The starting design was a 126-residue nanobody for which modelling found no convincing placement on its target, a carrier domain-containing protein from Actinomycetes.

Target sequence: MSATTPAPVASSAPWDPRFEQVLRGALRLLSPGDVLAPDTCLSAAGMDSMSTIDTLMQLEDIYEVTFPDDRLTGETFATPGALWAVLGELRAAG

Starting nanobody: DVQLVESGGGLVQAGGSLRLSCAASGFTSDLLESYWGRQAPGKGREWVSGINDEDDHQAYASSVKGRFTISRDNAKNTLYLQMNNLKPEDTALYYCVKVDVAKDDDGFELSFEFYWGQGTQVTVSS

Structure prediction before any mutation:
């Protein structure tokens, strides 16, 4: 196993690997070699409302949080950065 | 402002059937992607079934496939879940979700809004 990840790509992923694995599972148009950046447009990468619901439920299970209704918006699910930020708020609140 | 109200839950013995309804009211004007989810005691929310807005394609979680049937009546803005051959592990609060998708002039998805019902309790005794 390569224990090393080449340094040039890591700085754009502020989230842990479980978050990225869930998103990549929902992004049907994102190739394994494509970068998932904080500003990647999730809908352009293949996320639709059905896969958004699936992603939501996986994240709630993994991180043991519940998204409140007022955070279940297209803005929250527009990019990985927006989604991770909301998730971080929910984890900090308990 | 869409309101979703589920009904049809109750207590039923294993092997029985129930039909859940989700009545939508307010500004629901188009076909929307619609889902049933459930939450069993002490567990997170689980996706159960969905029906898309374009070709009425239906999808089911493997645990309910062959036993549950999703349908809708767009004239009444009502989503249904027919549940047959119920098992104790189907015990949960069942809730519906609708998604309103906003698109630009080119059909690109700009944003979407989720609407959640409060749920109806289904309890299956052995």
């Amino acid at each position: 196993m390569s224990a090393t990840t080449p340094a040039p790509v890591a700085s754009s992923a502020p989230w842990d690997p479980r978050f990225e694995q869930v998103l990549r599972g929902a992004l049907r148009l994102l190739s394994p070699g494509d970068v998932l950046a904080p500003d990647t447009c999730l809908s352009a990468a293949g996320m639709d409302s059905m896969s958004t619901i699936d992603t939501l439920m996986q994240l709630e299970d993994i991180y043991e949080v519940t998204f409140p209704d007022d955070r279940l918006t297209g803005e929250t699910f527009a990019t990985p950065g927006a989604l991770w930020a909301v998730l971080g708020e929910l984890r900090a609140a308990g | 402002d869409v309101q979703l109200v589920e009904s049809g839950g109750g207590l039923v013995q294993a092997g029985g059937s129930l039909r859940l309804s989700c009545a939508a009211s307010g500004f629901t004007s188009d076909l929307l992607e619609s889902y049933w989810g459930r939450q069993a005691p002490g567990k997170g929310r689980e996706w159960v079934s969905g029906i898309n807005d374009e070709d009425d394609h239906q999808a089911y979680a493997s645990s309910v496939k062959g036993r549950f049937t999703i349908s809708r009546d767009n004239a009444k803005n009502t989503l249904y879940l027919q549940m047959n051959n119920l098992k104790p592990e189907d015990t949960a609060l069942y809730y519906c979700v609708k998604v309103d998708v906003a698109k630009d002039d080119d059909g690109f998805e700009l944003s979407f809004e989720f609407y959640w019902g409060q749920g109806t309790q289904v309890t299956v005794s052995s």

All structures and binding outcomes here were computed, and none was measured. Numbering runs sequentially along each chain, not by an antibody scheme, and residues belong to the binder unless marked as the target's. Each round modified the best design so far, called the reference, and was judged against it.

## Round 1: V101F/E109L/F114L

The V101F/E109L/F114L variant was predicted to bind more tightly than the starting design and became the reference. CDR3 now had a defined position, with F101 against target S49, L109 against target G74, and L114 against target I53 and L72. A larger hydrophobic side chain and one less charge plausibly suited this uncharged patch, though no single substitution could be credited.

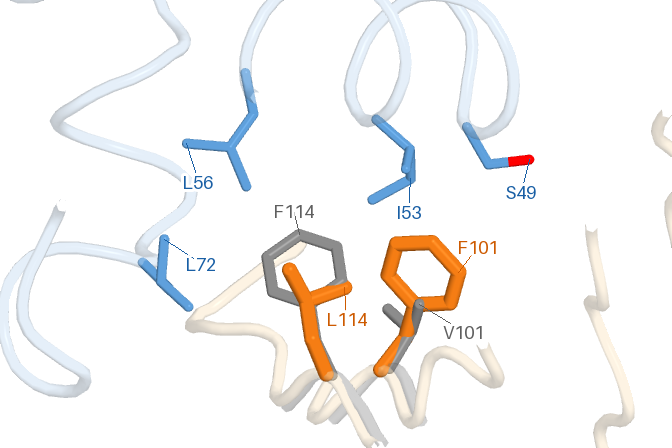
F114L and V101F near target S49, I53, L56 and L72, with the old binder laid onto the new pose (old side chains gray, new ones orange, target residues blue). In every panel, a dashed line is a polar contact in that particular model; the discussion ignores those that don't recur across predictions.

## Round 2: E113R

For predicted binding, E113R was beneficial and was kept. In CDR3, E113 had made no lasting contact, whereas R113 grazed target D69. Reversing the charge near an aspartate may have improved the electrostatics, although no salt bridge appeared.

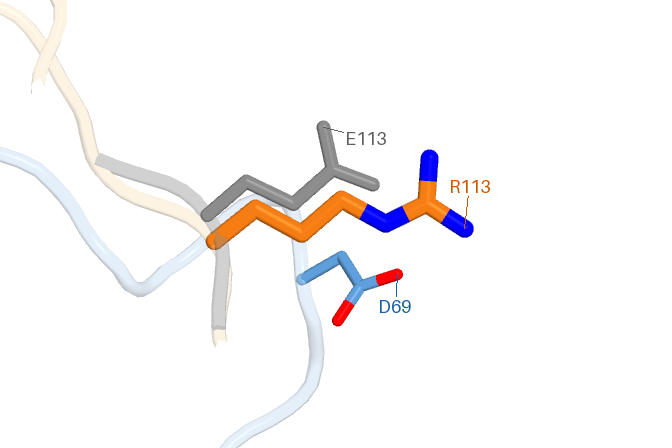
E113R beside target D69.

## Round 3: E33H/G50W

Relative to the reference, E33H/G50W lowered predicted affinity and was dropped. In CDR1, H33 rested against target S49 without the hydrogen bond E33 had made. In CDR2, W50 pressed on target M50, which glycine had only brushed, while N52 lost its contact there. Either the missing bond or crowding could have been responsible.

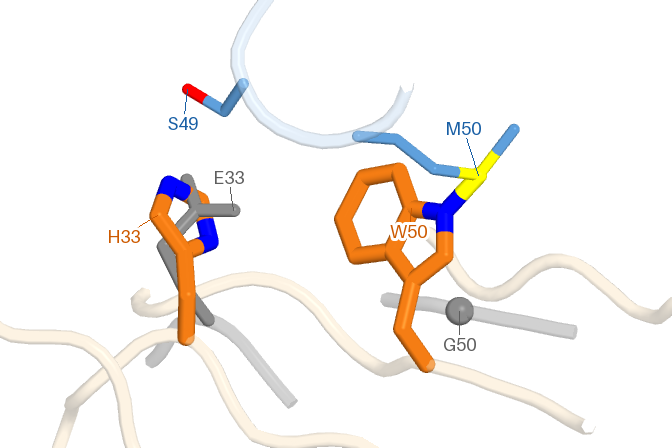
G50W and E33H with target S49 and M50.

## Round 4: F101N/L110Y/S111N

The computed verdict on F101N/L110Y/S111N, all in CDR3, was strongly unfavorable. N101 gave up the packing on target S49, and N111 only skimmed target T73 and G74. Y110 retained the backbone hydrogen bond with target G74, but L109 left that residue and F112 left target I53. New hydrogen bonds from Y35 to the backbone of target S49 and M50 apparently could not replace the lost nonpolar contact.

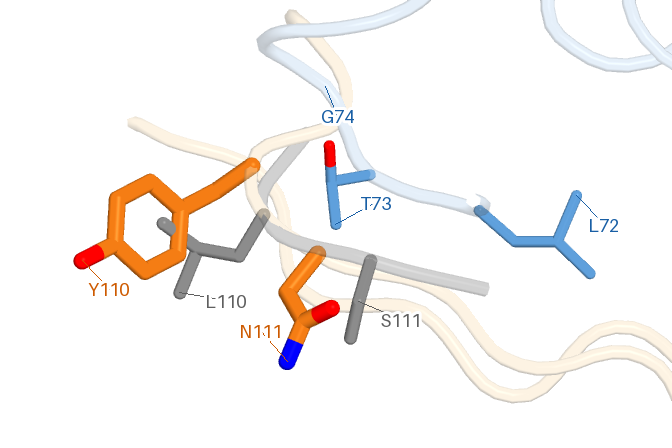
S111N and L110Y with target L72, T73 and G74.

## Round 5: E33N/D100V/D105S

E33N/D100V/D105S gave a loss of predicted affinity. N33 preserved the hydrogen bond to target S49, CDR3 positions 100 and 105 had no stable contact before or after, and Y35 gained a bond to the backbone of target S49. Each substitution removed a negative charge, but the contacts did not explain the loss.

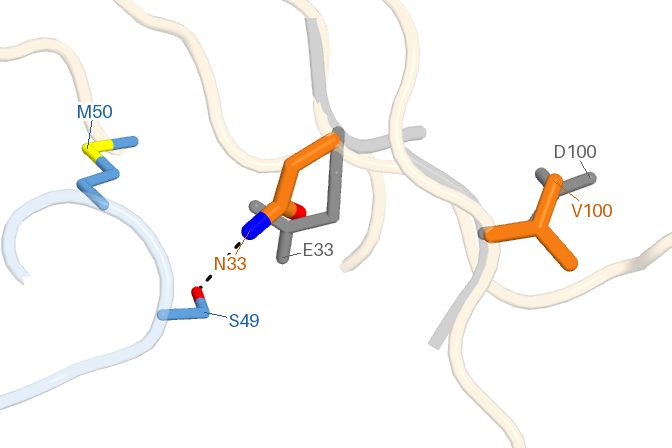
E33N and D100V with target S49 and M50.

## Round 6: E33N/I51L/F112Y

The E33N/I51L/F112Y variant was predicted to bind far less tightly than the reference and could not be placed reliably. E33 had bonded to target S49, and I51 in CDR2 had grazed target M50. F112 in CDR3 had nestled among target T52, I53, L72 and F77, with a backbone hydrogen bond to target L72. An added hydroxyl may be costly in that largely nonpolar site, although F112Y was not isolated.

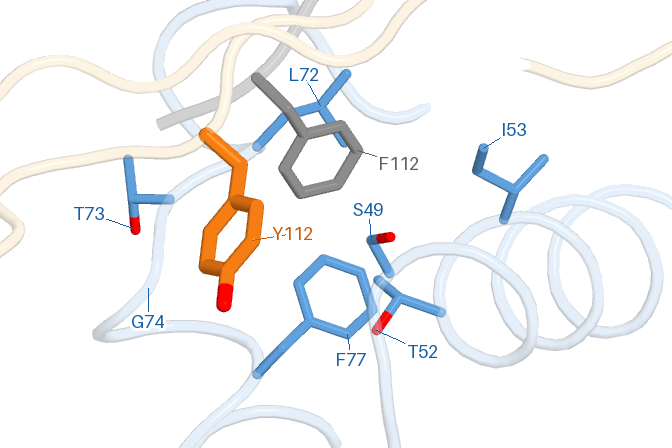
F112Y among target S49, T52, I53, L72, T73, G74 and F77.

## Round 7: F101I/L109I

For modelled binding, F101I/L109I was detrimental. I101 scarcely reached target S49, where the phenyl ring had packed, and I109 lay against target S49 instead of G74. Both positions stayed hydrophobic, suggesting that shape mattered and that beta-branched isoleucine fitted at least one poorly.

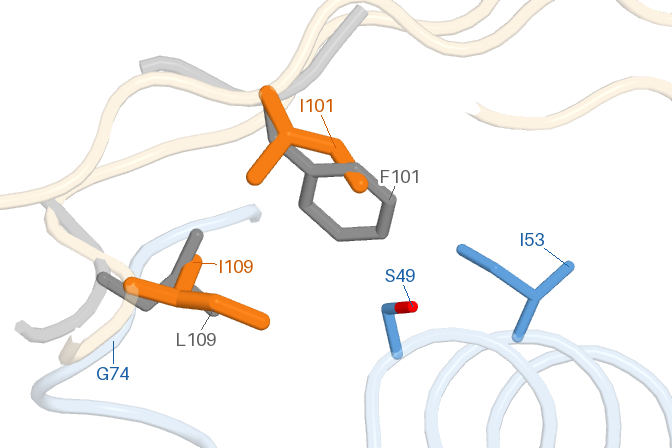
L109I and F101I with target S49, I53 and G74.

## Round 8: D55T/K103Y

Against the reference, D55T/K103Y raised predicted affinity and was carried forward. Position 55 in CDR2 had no lasting contact either way. In CDR3, Y103 lightly touched target S49, which lysine had not engaged, while N52 stopped packing on target M50. These modest shifts left the gain largely unexplained.

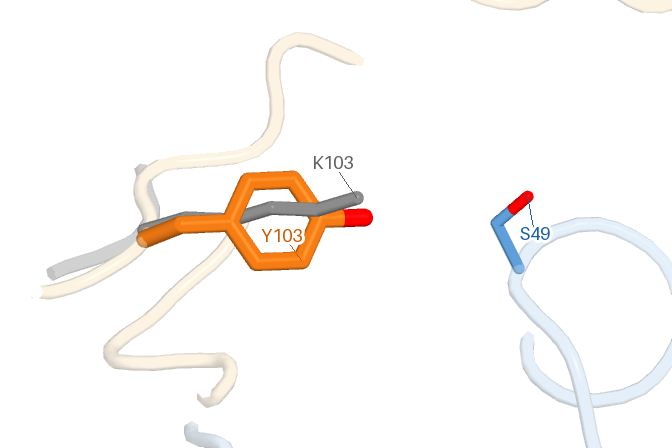
K103Y beside target S49.

## Round 9: D100V

The computed verdict on D100V was neutral, so the reference stood. Neither side chain engaged the target from this CDR3 position. This pointed to E33N or D105S as the likelier cause of the loss in round 5, though the reference had since changed.

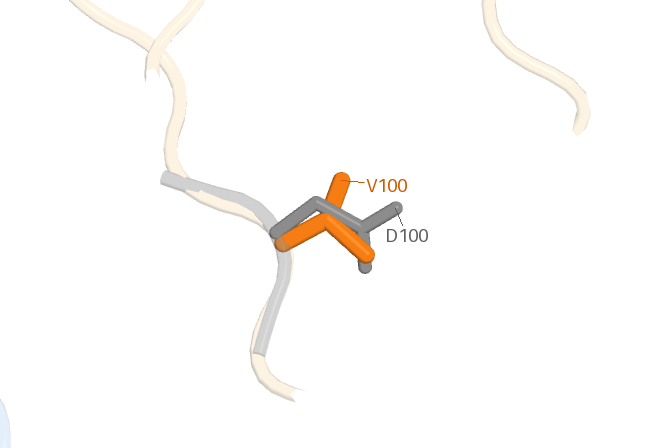
D100V, with no target residue near enough to draw.

## Round 10: T28N/L109W

T28N/L109W brought a large loss of predicted affinity. Position 28 in CDR1 stayed out of contact, while W109 lay across target T73 as well as G74. The bulky indole may have fitted this surface less well than leucine despite its wider reach, but an effect of T28N could not be excluded.

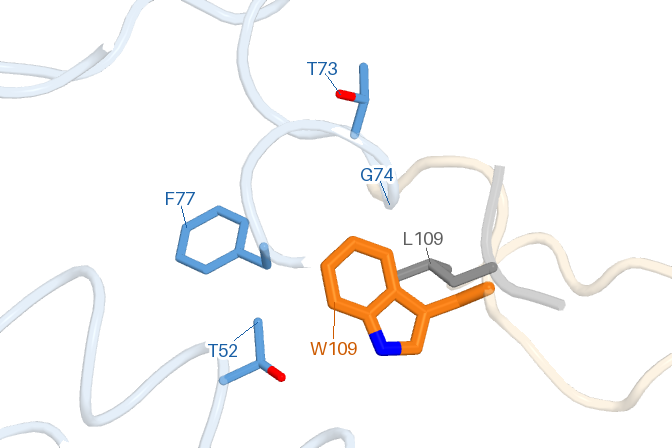
L109W with target T52, T73, G74 and F77.

## Round 11: Y35S/L109W

The Y35S/L109W variant was predicted to bind much more weakly than the reference. In CDR1, serine lost the tyrosine's packing on target M50 and I53, while W109 spread over target T73, G74 and F77. W47 left target M57 and F101 left target I53, although R45 gained a salt bridge with target D61 and L114 met target I53. Removing the tyrosine ring plausibly hurt, and W109 had now featured in two large losses.

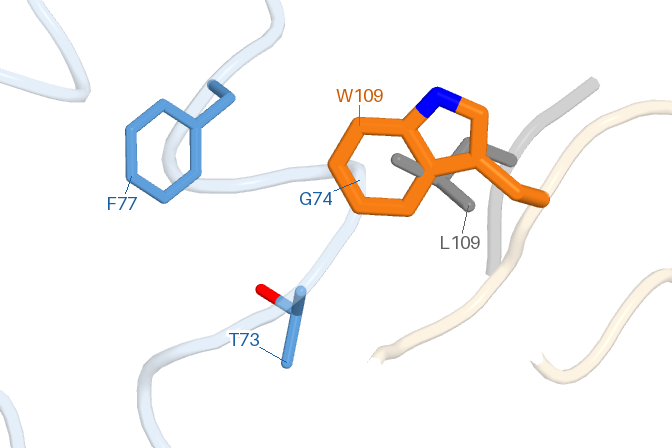
L109W with target T73, G74 and F77.

## Round 12: E33Y/L110Y

For predicted binding, E33Y/L110Y was severely detrimental and left no dependable pose. E33 had hydrogen-bonded to target S49, and the L110 backbone to target G74. Y110 had preserved its bond in round 4, which cast suspicion on Y33, but that round had also been a large loss.

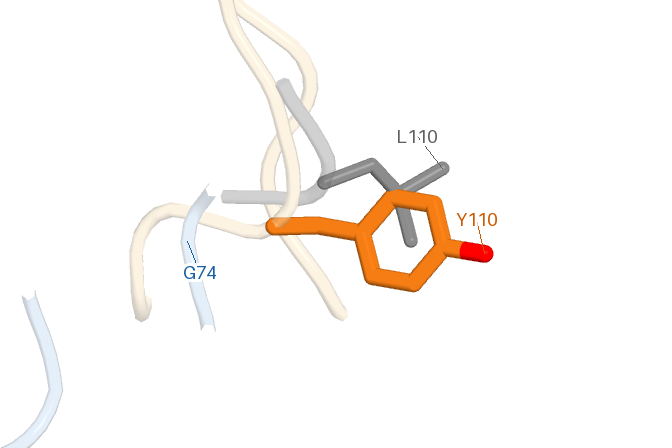
L110Y beside target G74.

## Round 13: D56G/Q58T

Compared with the reference, D56G/Q58T raised predicted affinity and was adopted. Neither CDR2 position held a target contact before or after, though S111 regained its packing on target T73. Any benefit was probably indirect, perhaps through the loop conformations that glycine allows.

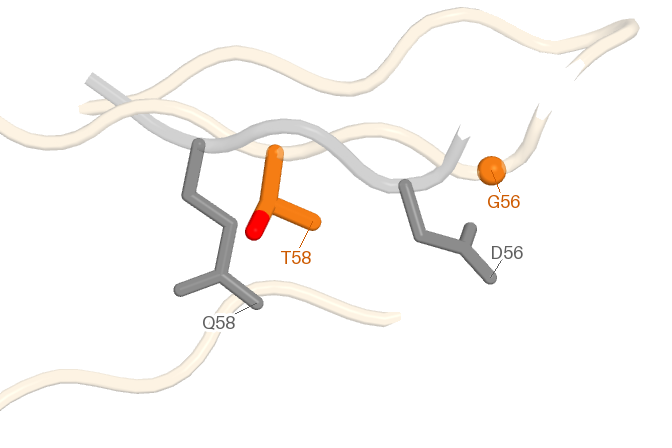
D56G and Q58T, with no target residue close enough to show.

## Round 14: V99I/L114P

The modelled verdict on V99I/L114P, both in CDR3, was unfavorable. I99 lay on target I53 as valine had, while position 114 moved from target L56, its partner by then, to target L72. R45 reached target M57, but F101 lost target I53. Extra bulk or proline's constrained backbone may have shifted the loop.

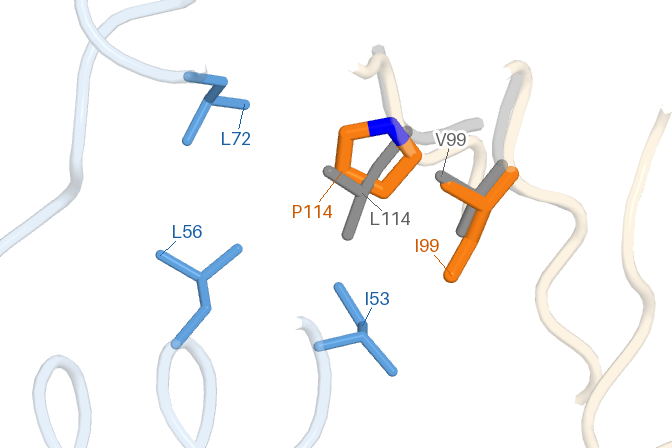
L114P and V99I with target I53, L56 and L72.

## Round 15: L31Y/V99A

L31Y/V99A produced a gain in predicted affinity and became the reference. Position 31 in CDR1 remained out of contact. A99 still met target I53 despite its smaller size, and framework W47 gained packing on target M50. Alanine may have let the target helix settle closer, though its effect was not separated from that of L31Y.

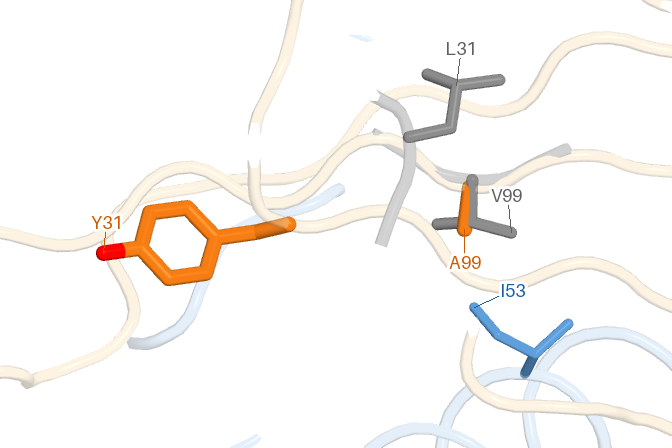
V99A and L31Y with target I53.

## Round 16: Y35H/G50L/S111I

The Y35H/G50L/S111I variant was predicted to bind less tightly than the reference. L50 packed on target M50, while H35 retained only target I53, and I111 merely brushed target L72, T73 and G74. E33, W47 and F112 lost packing on target M50, M57 and I53, respectively. New contacts from R45 and Y95 to target M57, and from L114 to target I53, apparently did not compensate.

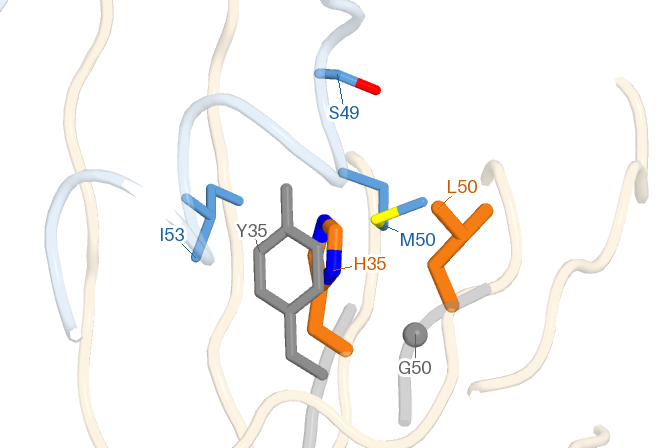
Y35H and G50L with target S49, M50 and I53.

## Round 17: Y35W/N52L

For computed binding, Y35W/N52L was highly detrimental. W35 kept target I53 but exchanged target M50 for M57, which R45 also reached. In CDR2, L52 leaned on target M50, which asparagine had only grazed. E33 lost its packing on target M50 and F112 on target I53, suggesting that the new side chains displaced more useful contacts.

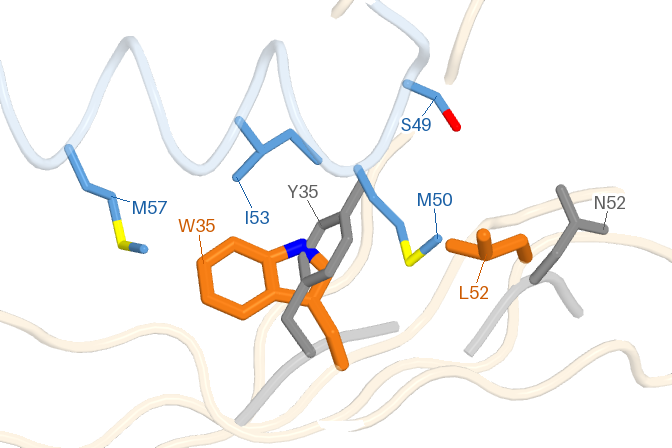
Y35W and N52L with target S49, M50, I53 and M57.

## Round 18: L110N/F112D

Relative to the reference, L110N/F112D sharply lowered predicted affinity, and no credible placement remained. The original residues had made backbone hydrogen bonds to target G74 and L72. Replacing the F112 ring with a carboxylate beside target I53, L72 and F77 was the likelier problem, since burying charge among nonpolar groups is costly.

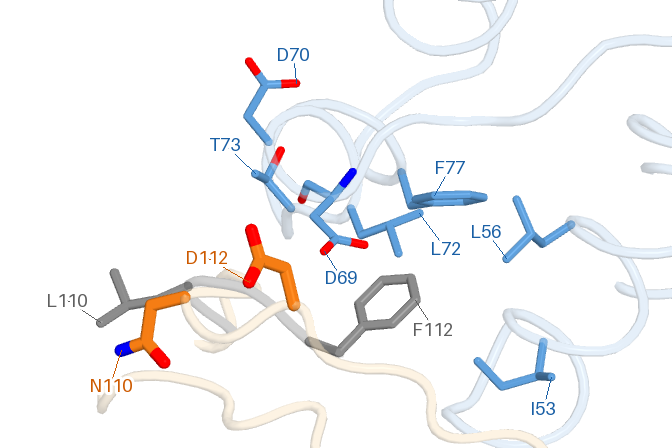
F112D and L110N, laid onto the earlier design's pose, with target I53, L56, D69, D70, L72, T73 and F77.

## Round 19: I51F/L110Q

The predicted verdict on I51F/L110Q was unfavorable. F51 made the same glancing contact with target M50 as isoleucine, and Q110 retained the backbone bond with target G74. The contacts did not account for the decline.

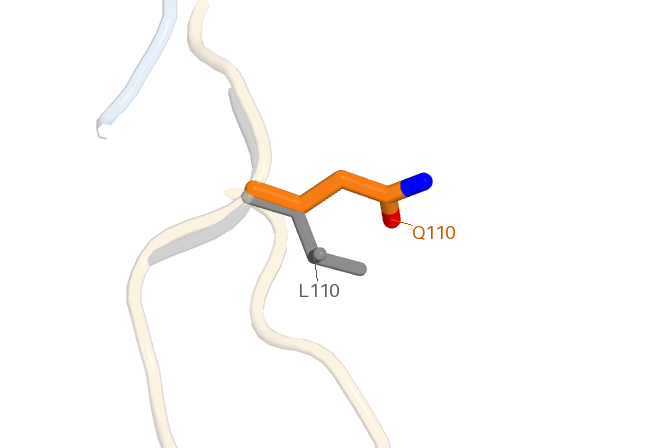
L110Q, with no target residue near enough to draw.

## The resulting design

The best design came from round 15 and was predicted to bind far better than the start, with a confidently modelled interface. It carried L31Y/D55T/D56G/Q58T/V99A/V101F/K103Y/E109L/E113R/F114L.

Final sequence: DVQLVESGGGLVQAGGSLRLSCAASGFTSDYLESYWGRQAPGKGREWVSGINDETGHTAYASSVKGRFTISRDNAKNTLYLQMNNLKPEDTALYYCVKADFAYDDDGFLLSFRLYWGQGTQVTVSS

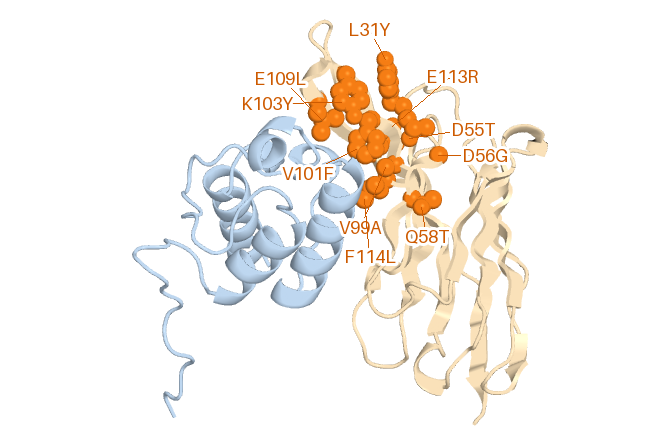
The final complex, with the target pale blue, the binder pale orange and side chains that differ from the start as orange spheres.

The predictions favored closely fitted nonpolar contact with the target's helical face. F112 sat among target T52, I53, L72 and F77, while aromatic Y35 and F101 and small A99 gathered around target I53. Framework W47 covered target M50, D54 and M57, with W116 also on target M57. L109 lay against target G74, and small S111 against target T73.

The favored polar contacts were a hydrogen bond from E33 to target S49, a salt bridge from R45 to target E60, and backbone bonds from L110 and F112 to target G74 and L72, respectively. Arginine at 113 was the only gain isolated to one substitution.

Mostly on the evidence of combined substitutions, the predictions favored keeping E33, Y35, F101 and L110. They also favored avoiding added polarity at 112, tryptophan at 109, proline at 114, and bulky hydrophobic side chains at binder positions 50 and 52.